# Nanobody mutations at the surface of a Paenibacillus peptidase A2 domain

The surface considered here belongs to a peptidase A2 domain-containing protein from Paenibacillus. It spans a short helical stretch, neighbouring strands and adjoining loops, and it mixes acidic side chains with hydrophobic ones. The binder was a nanobody (VHH) of 112 residues.

Target sequence, possibly a single domain of the protein: MKLNMIYGLPFVDAVFSHRGKEITVSNVLIDTGSATTLLSAEIALELGLEPELTDTIQTMRGVGGKEFVYEKNLDKLTLDSASILEYTIQIGDMDYGIHINAIIGTDFLTNAKIVVDLSELEIYVKVK

Starting nanobody: EVQLVESGGGLVQAGGSLRLSCVASGITSSGHTMAWYRQPPGNERDWVATISGRYTKYADSVKGRFTVSRDNAKNTLYLQMNSLEPEDTATYYCWDFRYNIWGQGTLVTVSS

Folding the sequences together gives this model.
């Protein structure tokens, strides 16, 4: 899968699936500096992943101070040829001053055995 | 300090309409996630509607009767409630998820 380099940052498309709905999400940042995988609340709402009073809520420390995310169990997350079922993601407003719809962190990259090749500007699933 | 103040509640007869407002202060207007909840007398808070960016979603019990919207220039979230039923009687709360804050609530009473 080819990387789209925007402002020197690597972006891809990824497929988020929940309750029979499937959305190909563009402007997904590959972020080895994030331990968690995040989805924008706007797209999560379209998938039926709205915040609920019983949700686990976490705080994130951003440049503008403390913000909140909620956790959801997503039915499936697909990146390139890798799919992970029943995946816990964080959901927040993702207001970073640049257009980012989701962040794939090291939690997913390591679990899915993703190789990020910045020399060829691509990602792929490692084959043994 | 971020604060939310609901208004527009009151007594209305079944079949009537009300428009609730939730005015935010201490925040810059954006498309961040906000919601309406309601608490019927003697019951738990129930989800009513959520807005994030331009997307909206509704509880099945209010779908087609209620419309959530916002005016970012006025920092105000709205809930237009049409075809009100006695079961809609509740205290209505707005929730700003980004800052995890609630308003004080506004009471809606629907008489038969």
């Amino acid at each position: 899968m080819k990387l789209n380099m925007i402002y020197g940052l690597p972006f891809v498309d990824a497929v988020f699936s929940h309750r029979g709905k499937e959305i190909t999400v563009s402007n997904v940042l590959i972020d080895t500096g994030s331990a968690t995988t995040l989805l924008s609340a706007e797209i999560a709402l379209e998938l039926g992943l709205e915040p609920e009073l019983t949700d686990t809520i976490q705080t994130m420390r951003g440049v503008g101070g403390k913000e909140f995310v909620y956790e959801k169990n997503l039915d499936k997350l697909t990146l390139d040829s890798a799919s992970i079922l029943e995946y816990t993601i964080q959901i927040g407003d993702m207001d970073y001053g640049i257009h980012i719809n989701a962040i794939i962190g090291t939690d997913f990259l390591t679990n899915a055995k993703i190789v990020v090749d910045l020399s060829e500007l691509e990602i792929y699933v490692k084959v043994k | 300090e971020v604060q939310l103040v609901e208004s527009g509640g009151g007594l209305v007869q079944a079949g009537g309409s009300l428009r609730l407002s939730c005015v935010a202060s201490g925040i810059t207007s954006s498309g961040h996630t906000m919601a309406w909840y309601r608490q019927p007398p003697g019951n738990e808070r129930d989800w009513v509607a959520t807005i994030s960016g331009r997307y909206t979603k509704y509880a099945d019990s209010v779908k087609g009767r209620f419309t959530v919207s916002r005016d970012n220039a006025k920092n105000t979230l709205y809930l237009q409630m049409n075809s009100l039923e006695p079961e809609d009687t509740a205290t209505y709360y707005c929730w700003d998820f980004r800052y995890n804050i609630w308003g004080q609530g506004t009471l809606v009473t629907v008489s038969s």

Residues are numbered sequentially along each chain, without an antibody numbering scheme. On the target, the helix contributed A41, E42, L45 and E46, the strands included I57 and K66 to Y70, and the loops included G48, E50 to L53, D93 and D95. All structures and binding effects below were computed, and however plausible, none was measured. Every mutation was in the nanobody, and each mutant was compared with the baseline, the best design up to that point.

## 1. K57L+N100Y

The first mutant replaced K57 in CDR2 with leucine and N100 in CDR3 with tyrosine. Neither original residue had known partners, because the starting nanobody could not be placed reliably on the target. Predicted affinity was lower. The mutant's placement was also uncertain, so contacts offered no explanation, and the starting design remained the baseline.

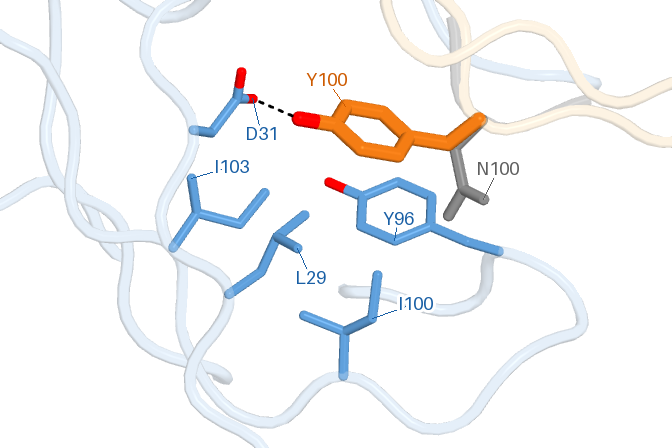
N100Y near target L29, D31 and Y96, with the old binder laid onto the new pose, the old side chain in gray, the new one in orange and target residues in blue. Throughout, dashed lines are the polar contacts of just the one model drawn; the text counts only contacts that most of the models share.

## 2. K57M

Here K57, still without defined contacts, became methionine. The mutation was predicted to weaken binding and was dropped. No dependable pose emerged, but both unfavorable mutants so far had removed this lysine, suggesting that its positive charge mattered near an acidic surface.

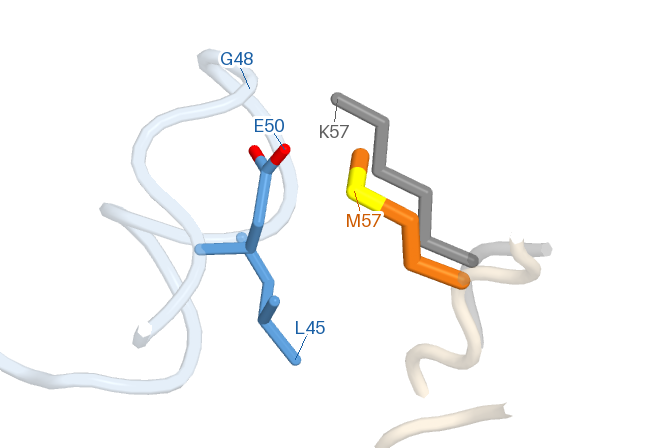
K57M with target L45, G48 and E50.

## 3. N100Y

N100, whose partners were likewise unresolved, was changed to tyrosine on its own. Predicted affinity was essentially unchanged, and the baseline stayed. The new ring lay against target I57 and F68, but this contact brought no evident benefit. By inference, K57L was the likelier liability in the first mutant.

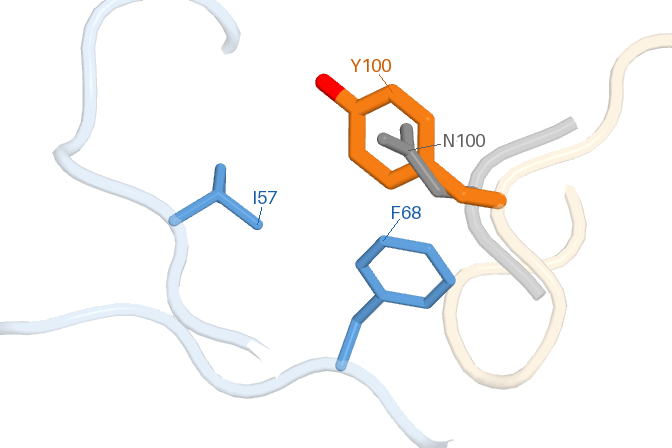
N100Y with target I57 and F68.

## 4. S52A

S52 in CDR2, also without assignable contacts, lost its hydroxyl group to become alanine. Predicted affinity rose sharply, and this mutant became the baseline. The nanobody now had a well-defined position, with A52 resting against A41 and L45 of the target helix. A methyl group probably suited this small hydrophobic patch better than a hydroxyl, which is costly to bury without a hydrogen-bond partner.

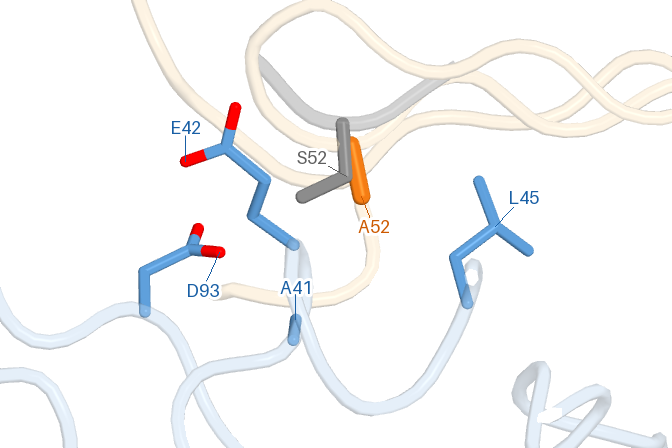
S52A with target A41, E42, L45 and D93.

## 5. F97Y+Y99E

Two CDR3 residues changed together. F97 had contacted target P51, I57, F68, V69 and Y70, while Y99 had leaned on target E67. The pair was predicted to destabilize the complex severely and was rejected. The nanobody no longer had a reliable placement. A hydroxyl in the hydrophobic patch or a carboxylate beside target E67 could each have been responsible.

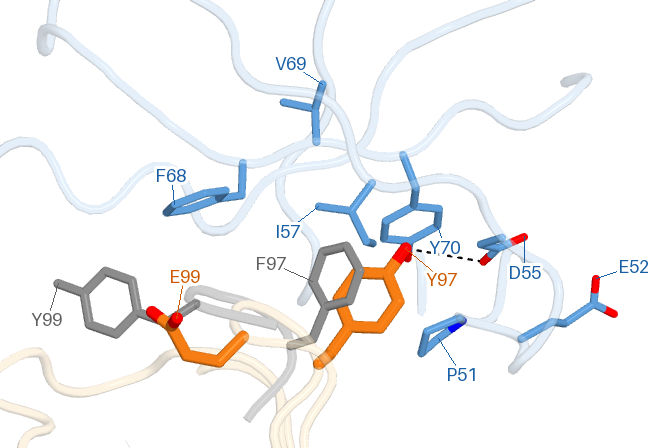
F97Y+Y99E with target P51, I57, F68, V69 and Y70.

## 6. T33A+K57R

This mutant put alanine at CDR1 position 33 and arginine at 57. T33 had touched target A41 and hydrogen-bonded to target D93 through both backbone and side chain. K57 had lain along target L45 and E50, forming a salt bridge with the latter. Predicted affinity fell steeply, and neither mutation was kept. The pose became uncertain. Since arginine preserved the charge, loss of the threonine hydroxyl was the more plausible cause, although it was not isolated.

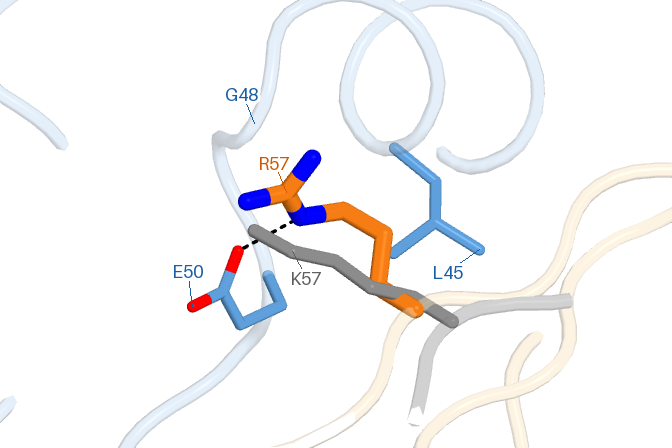
K57R with target L45, G48 and E50.

## 7. H32R+F97K

Basic residues replaced H32 in CDR1, which had only grazed target D93, and F97, which had covered the hydrophobic patch around target V69 and Y70. The combination was expected to hurt greatly and was discarded. No trustworthy complex was obtained. Burying a lysine charge among nonpolar groups would be costly, but the arginine may also have contributed.

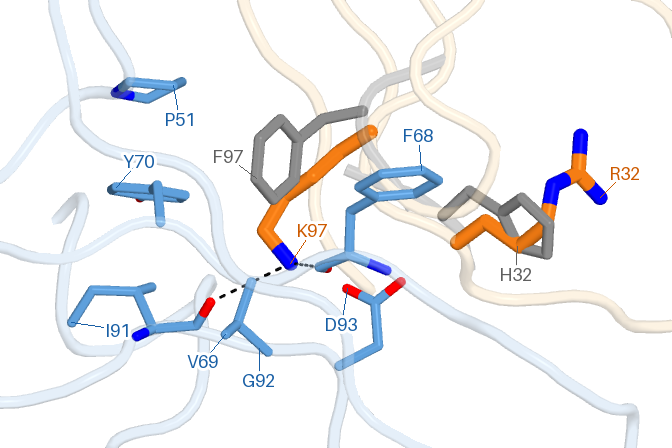
H32R+F97K with target P51, F68, V69, Y70 and D93.

## 8. Y55F

Y55 in CDR2 had rested on target E42, L45 and E46, with a hydrogen bond to E46. Its replacement by phenylalanine was predicted to strengthen binding, and the mutant became the baseline. F55 kept the same neighbours without the hydrogen bond, while nanobody W47 and T50 gained contact with target E50. The bond was evidently dispensable, and the benefit may have come from a small adjustment in how the nanobody sat.

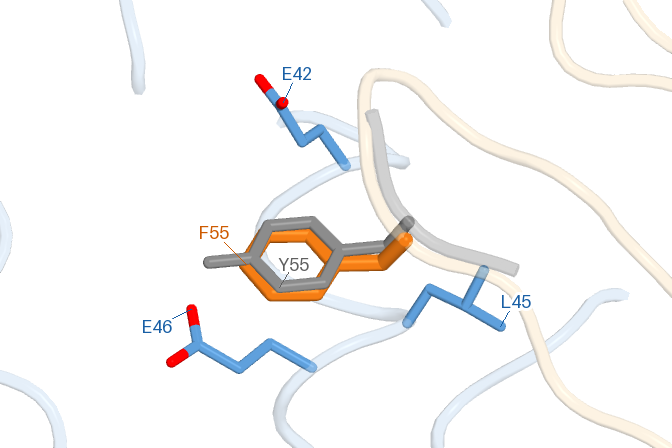
Y55F with target E42, L45 and E46.

## 9. H32Y

Tyrosine was substituted for H32, whose only contact was a marginal one with target D93. Predicted affinity was far lower, so histidine stayed. The mutant could not be positioned with confidence. So slight a contact did not explain the loss, though the larger ring may have disturbed CDR1 and the neighbouring T33.

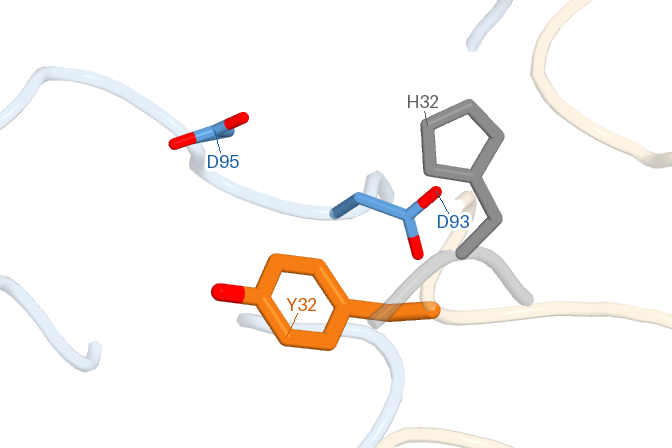
H32Y with target D93 and D95.

## 10. R98V

R98 in CDR3 was changed to valine. The arginine had lain against target E67 and D93, formed a salt bridge with target D95 and made a backbone-to-backbone hydrogen bond with target F68. The mutation was predicted to weaken binding drastically and was rejected. The defined pose disappeared, presumably because a short, uncharged side chain could neither reach nor complement this acidic cluster.

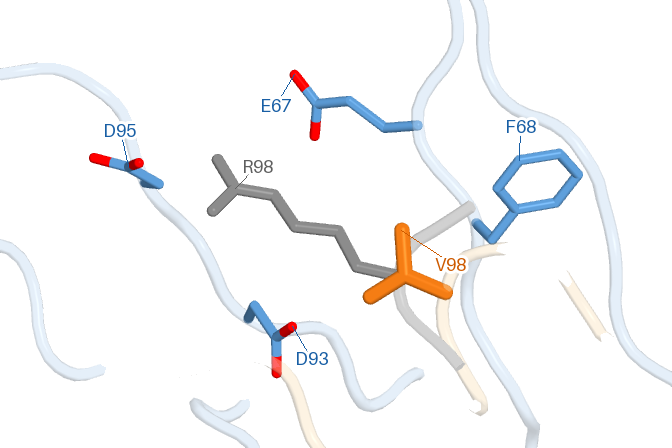
R98V with target E67, F68, D93 and D95.

## 11. T33N+R54S

Asparagine replaced T33, which had touched target A41 and P51 and hydrogen-bonded to target D93. Serine replaced R54 in CDR2, which had held target E42 by a salt bridge and a backbone hydrogen bond. Predicted affinity fell, and the baseline stood. N33 kept the packing and backbone bond but lacked the side-chain bond to D93. S54 kept its backbone bond and exchanged the salt bridge for a hydrogen bond. Either loss could have accounted for the decline.

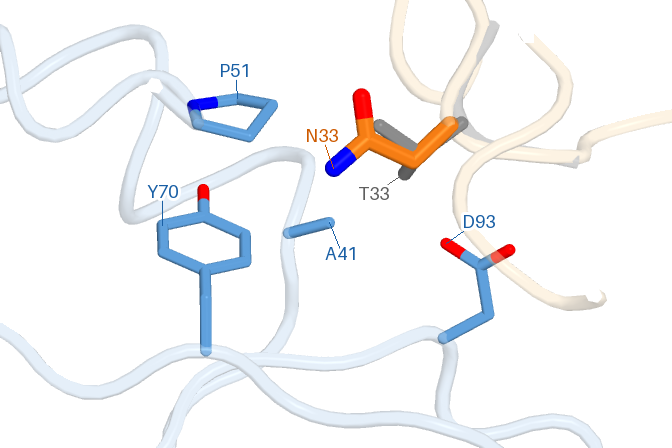
T33N with target A41, P51, Y70 and D93.

## 12. R98K

R98, seated among target E67, D93 and D95, was next changed to lysine. This was predicted to destabilize the complex markedly, and arginine was retained. K98 formed salt bridges with E67 and D95 and kept the backbone bond to target F68, but no longer touched D93. Nanobody T33, T50 and W95 also lost contact with target A41, E50 and L53, respectively. Charge alone appeared insufficient, and arginine's broad, flat guanidinium group may have helped to seat the whole interface.

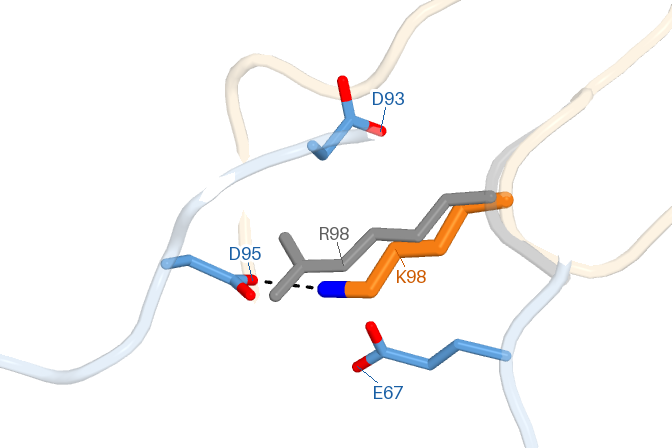
R98K with target E67, D93 and D95.

## 13. N100M

N100, which had touched target F68, became methionine. The change was expected to hurt and was not adopted. M100 reached target I57 as well as F68, but nanobody T33 lost contact with target P51, and nanobody W47 and T50 with target E50. As with tyrosine earlier, extra hydrophobic contact here brought no gain, perhaps because it came with a shift elsewhere.

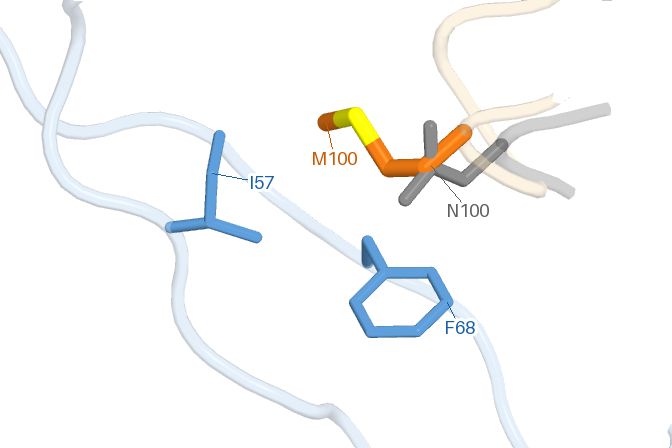
N100M with target I57 and F68.

## 14. G53K+Y99Q

Lysine replaced G53 in CDR2, which had just brushed target E42, and glutamine replaced Y99, which had contacted target E67. Predicted affinity dropped greatly, leaving the baseline unchanged. The resulting pose was too uncertain to interpret. Glycine may have provided a backbone shape or clearance needed beside the helix, but the two mutations could not be separated.

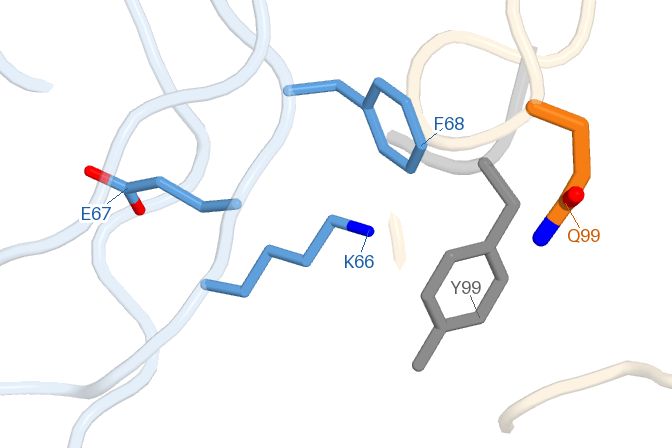
Y99Q with target K66, E67 and F68.

## 15. R54K+F97L

R54, with its salt bridge and backbone bond to target E42, became lysine. F97, spread across target P51, I57 and F68 to Y70, became leucine. Predicted affinity was higher, and both mutations entered the baseline. K54 retained only the backbone bond, and L97 touched only V69 and Y70. Nanobody R45 gained contact with target L53, while nanobody T33, T50 and W95 lost contact with target P51, E50 and L53, respectively. The contacts did not readily explain the gain, and neither mutation could be credited alone.

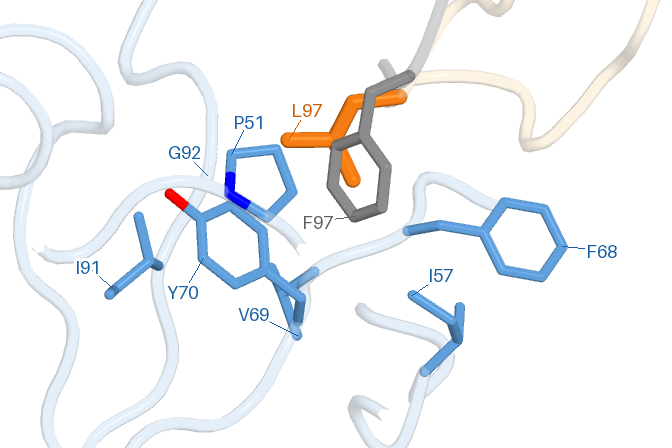
F97L with target P51, I57, F68, V69 and Y70.

## 16. F55R+K57R

Arginine was placed at two CDR2 positions. F55 had covered target E42, L45 and E46, and K57 had touched target L45 and E50, with a salt bridge to E50. Together the mutations were predicted to stabilize the complex, and both were carried forward. R55 kept the ring's neighbours and added a salt bridge to E46. R57 lay on L45 and target G48 while still pairing with E50. Long, basic side chains plausibly suited this acidic rim, though their separate contributions were unresolved.

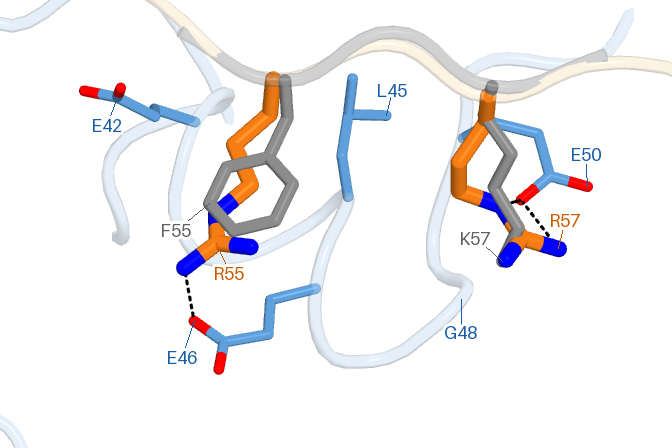
F55R+K57R with target E42, L45, E46, G48 and E50.

## 17. R57K+Y99K

Lysine replaced both R57, which had contacted target L45, G48 and E50, and Y99, by now only skimming target K66 and F68. Predicted affinity held about level, so the baseline was kept. K57 preserved the salt bridge to E50, and K99 made only glancing contacts around target K66 to F68. Unless opposing effects cancelled, either basic residue served at 57 and position 99 contributed little here.

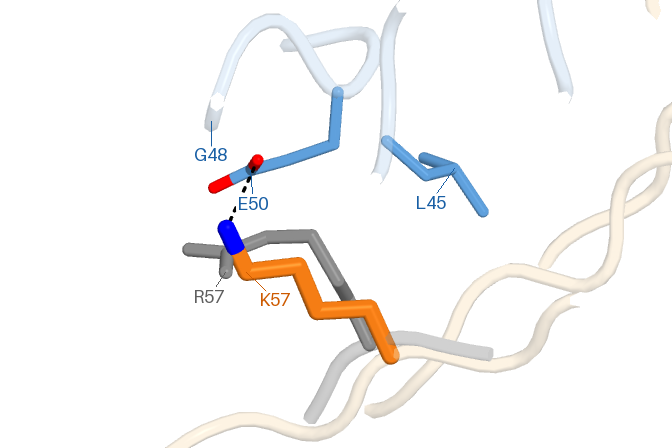
R57K with target L45, G48 and E50.

## 18. R55T

Threonine replaced R55, which had lain over target E42, L45 and E46 and formed a salt bridge with E46. The mutation was expected neither to help nor to hurt appreciably, and it was not adopted. T55 touched only L45. The salt bridge therefore seemed to add little, as is common for exposed ion pairs that compete with water.

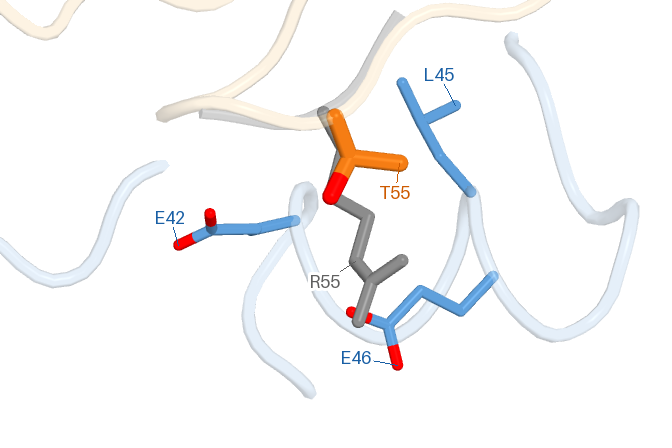
R55T with target E42, L45 and E46.

## The final design and what the target favored

The best design was mutant 16, which differed from the start by S52A+R54K+Y55R+K57R+F97L. Its predicted affinity was far higher, and its interface was modelled with confidence.

Final nanobody: EVQLVESGGGLVQAGGSLRLSCVASGITSSGHTMAWYRQPPGNERDWVATIAGKRTRYADSVKGRFTVSRDNAKNTLYLQMNSLEPEDTATYYCWDLRYNIWGQGTLVTVSS

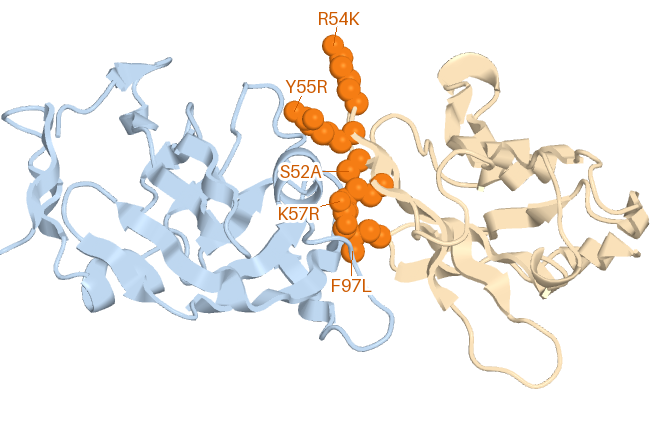
The whole final complex, with the target in pale blue, the nanobody in pale orange and the side chains that differ from the start as orange spheres.

The predictions favored a small nonpolar residue at nanobody position 52, against target A41 and L45, and arginine at 98, among target E67, D93 and D95. They also supported threonine at 33, hydrogen-bonded to target D93, although it was never mutated alone. A basic residue suited position 57, opposite target E50, and a hydrophobic one, leucine or phenylalanine, suited 97, over target V69 and Y70. Framework residues Y37, R45, W47 and W102 completed the interface along the target loop from E50 to L53, but were not varied. Position 55 was permissive, with every residue tried still touching target L45.

The predictions argued against even a lysine at 98, tyrosine in place of H32, loss of the charge at 57 and added hydrophobic bulk at 100. More tentatively, since the evidence came from paired mutations, they disfavored polar groups at 97 and replacement of G53. Overall, they favored a close fit at the hydrophobic patches and well-placed basic groups over simply adding contacts.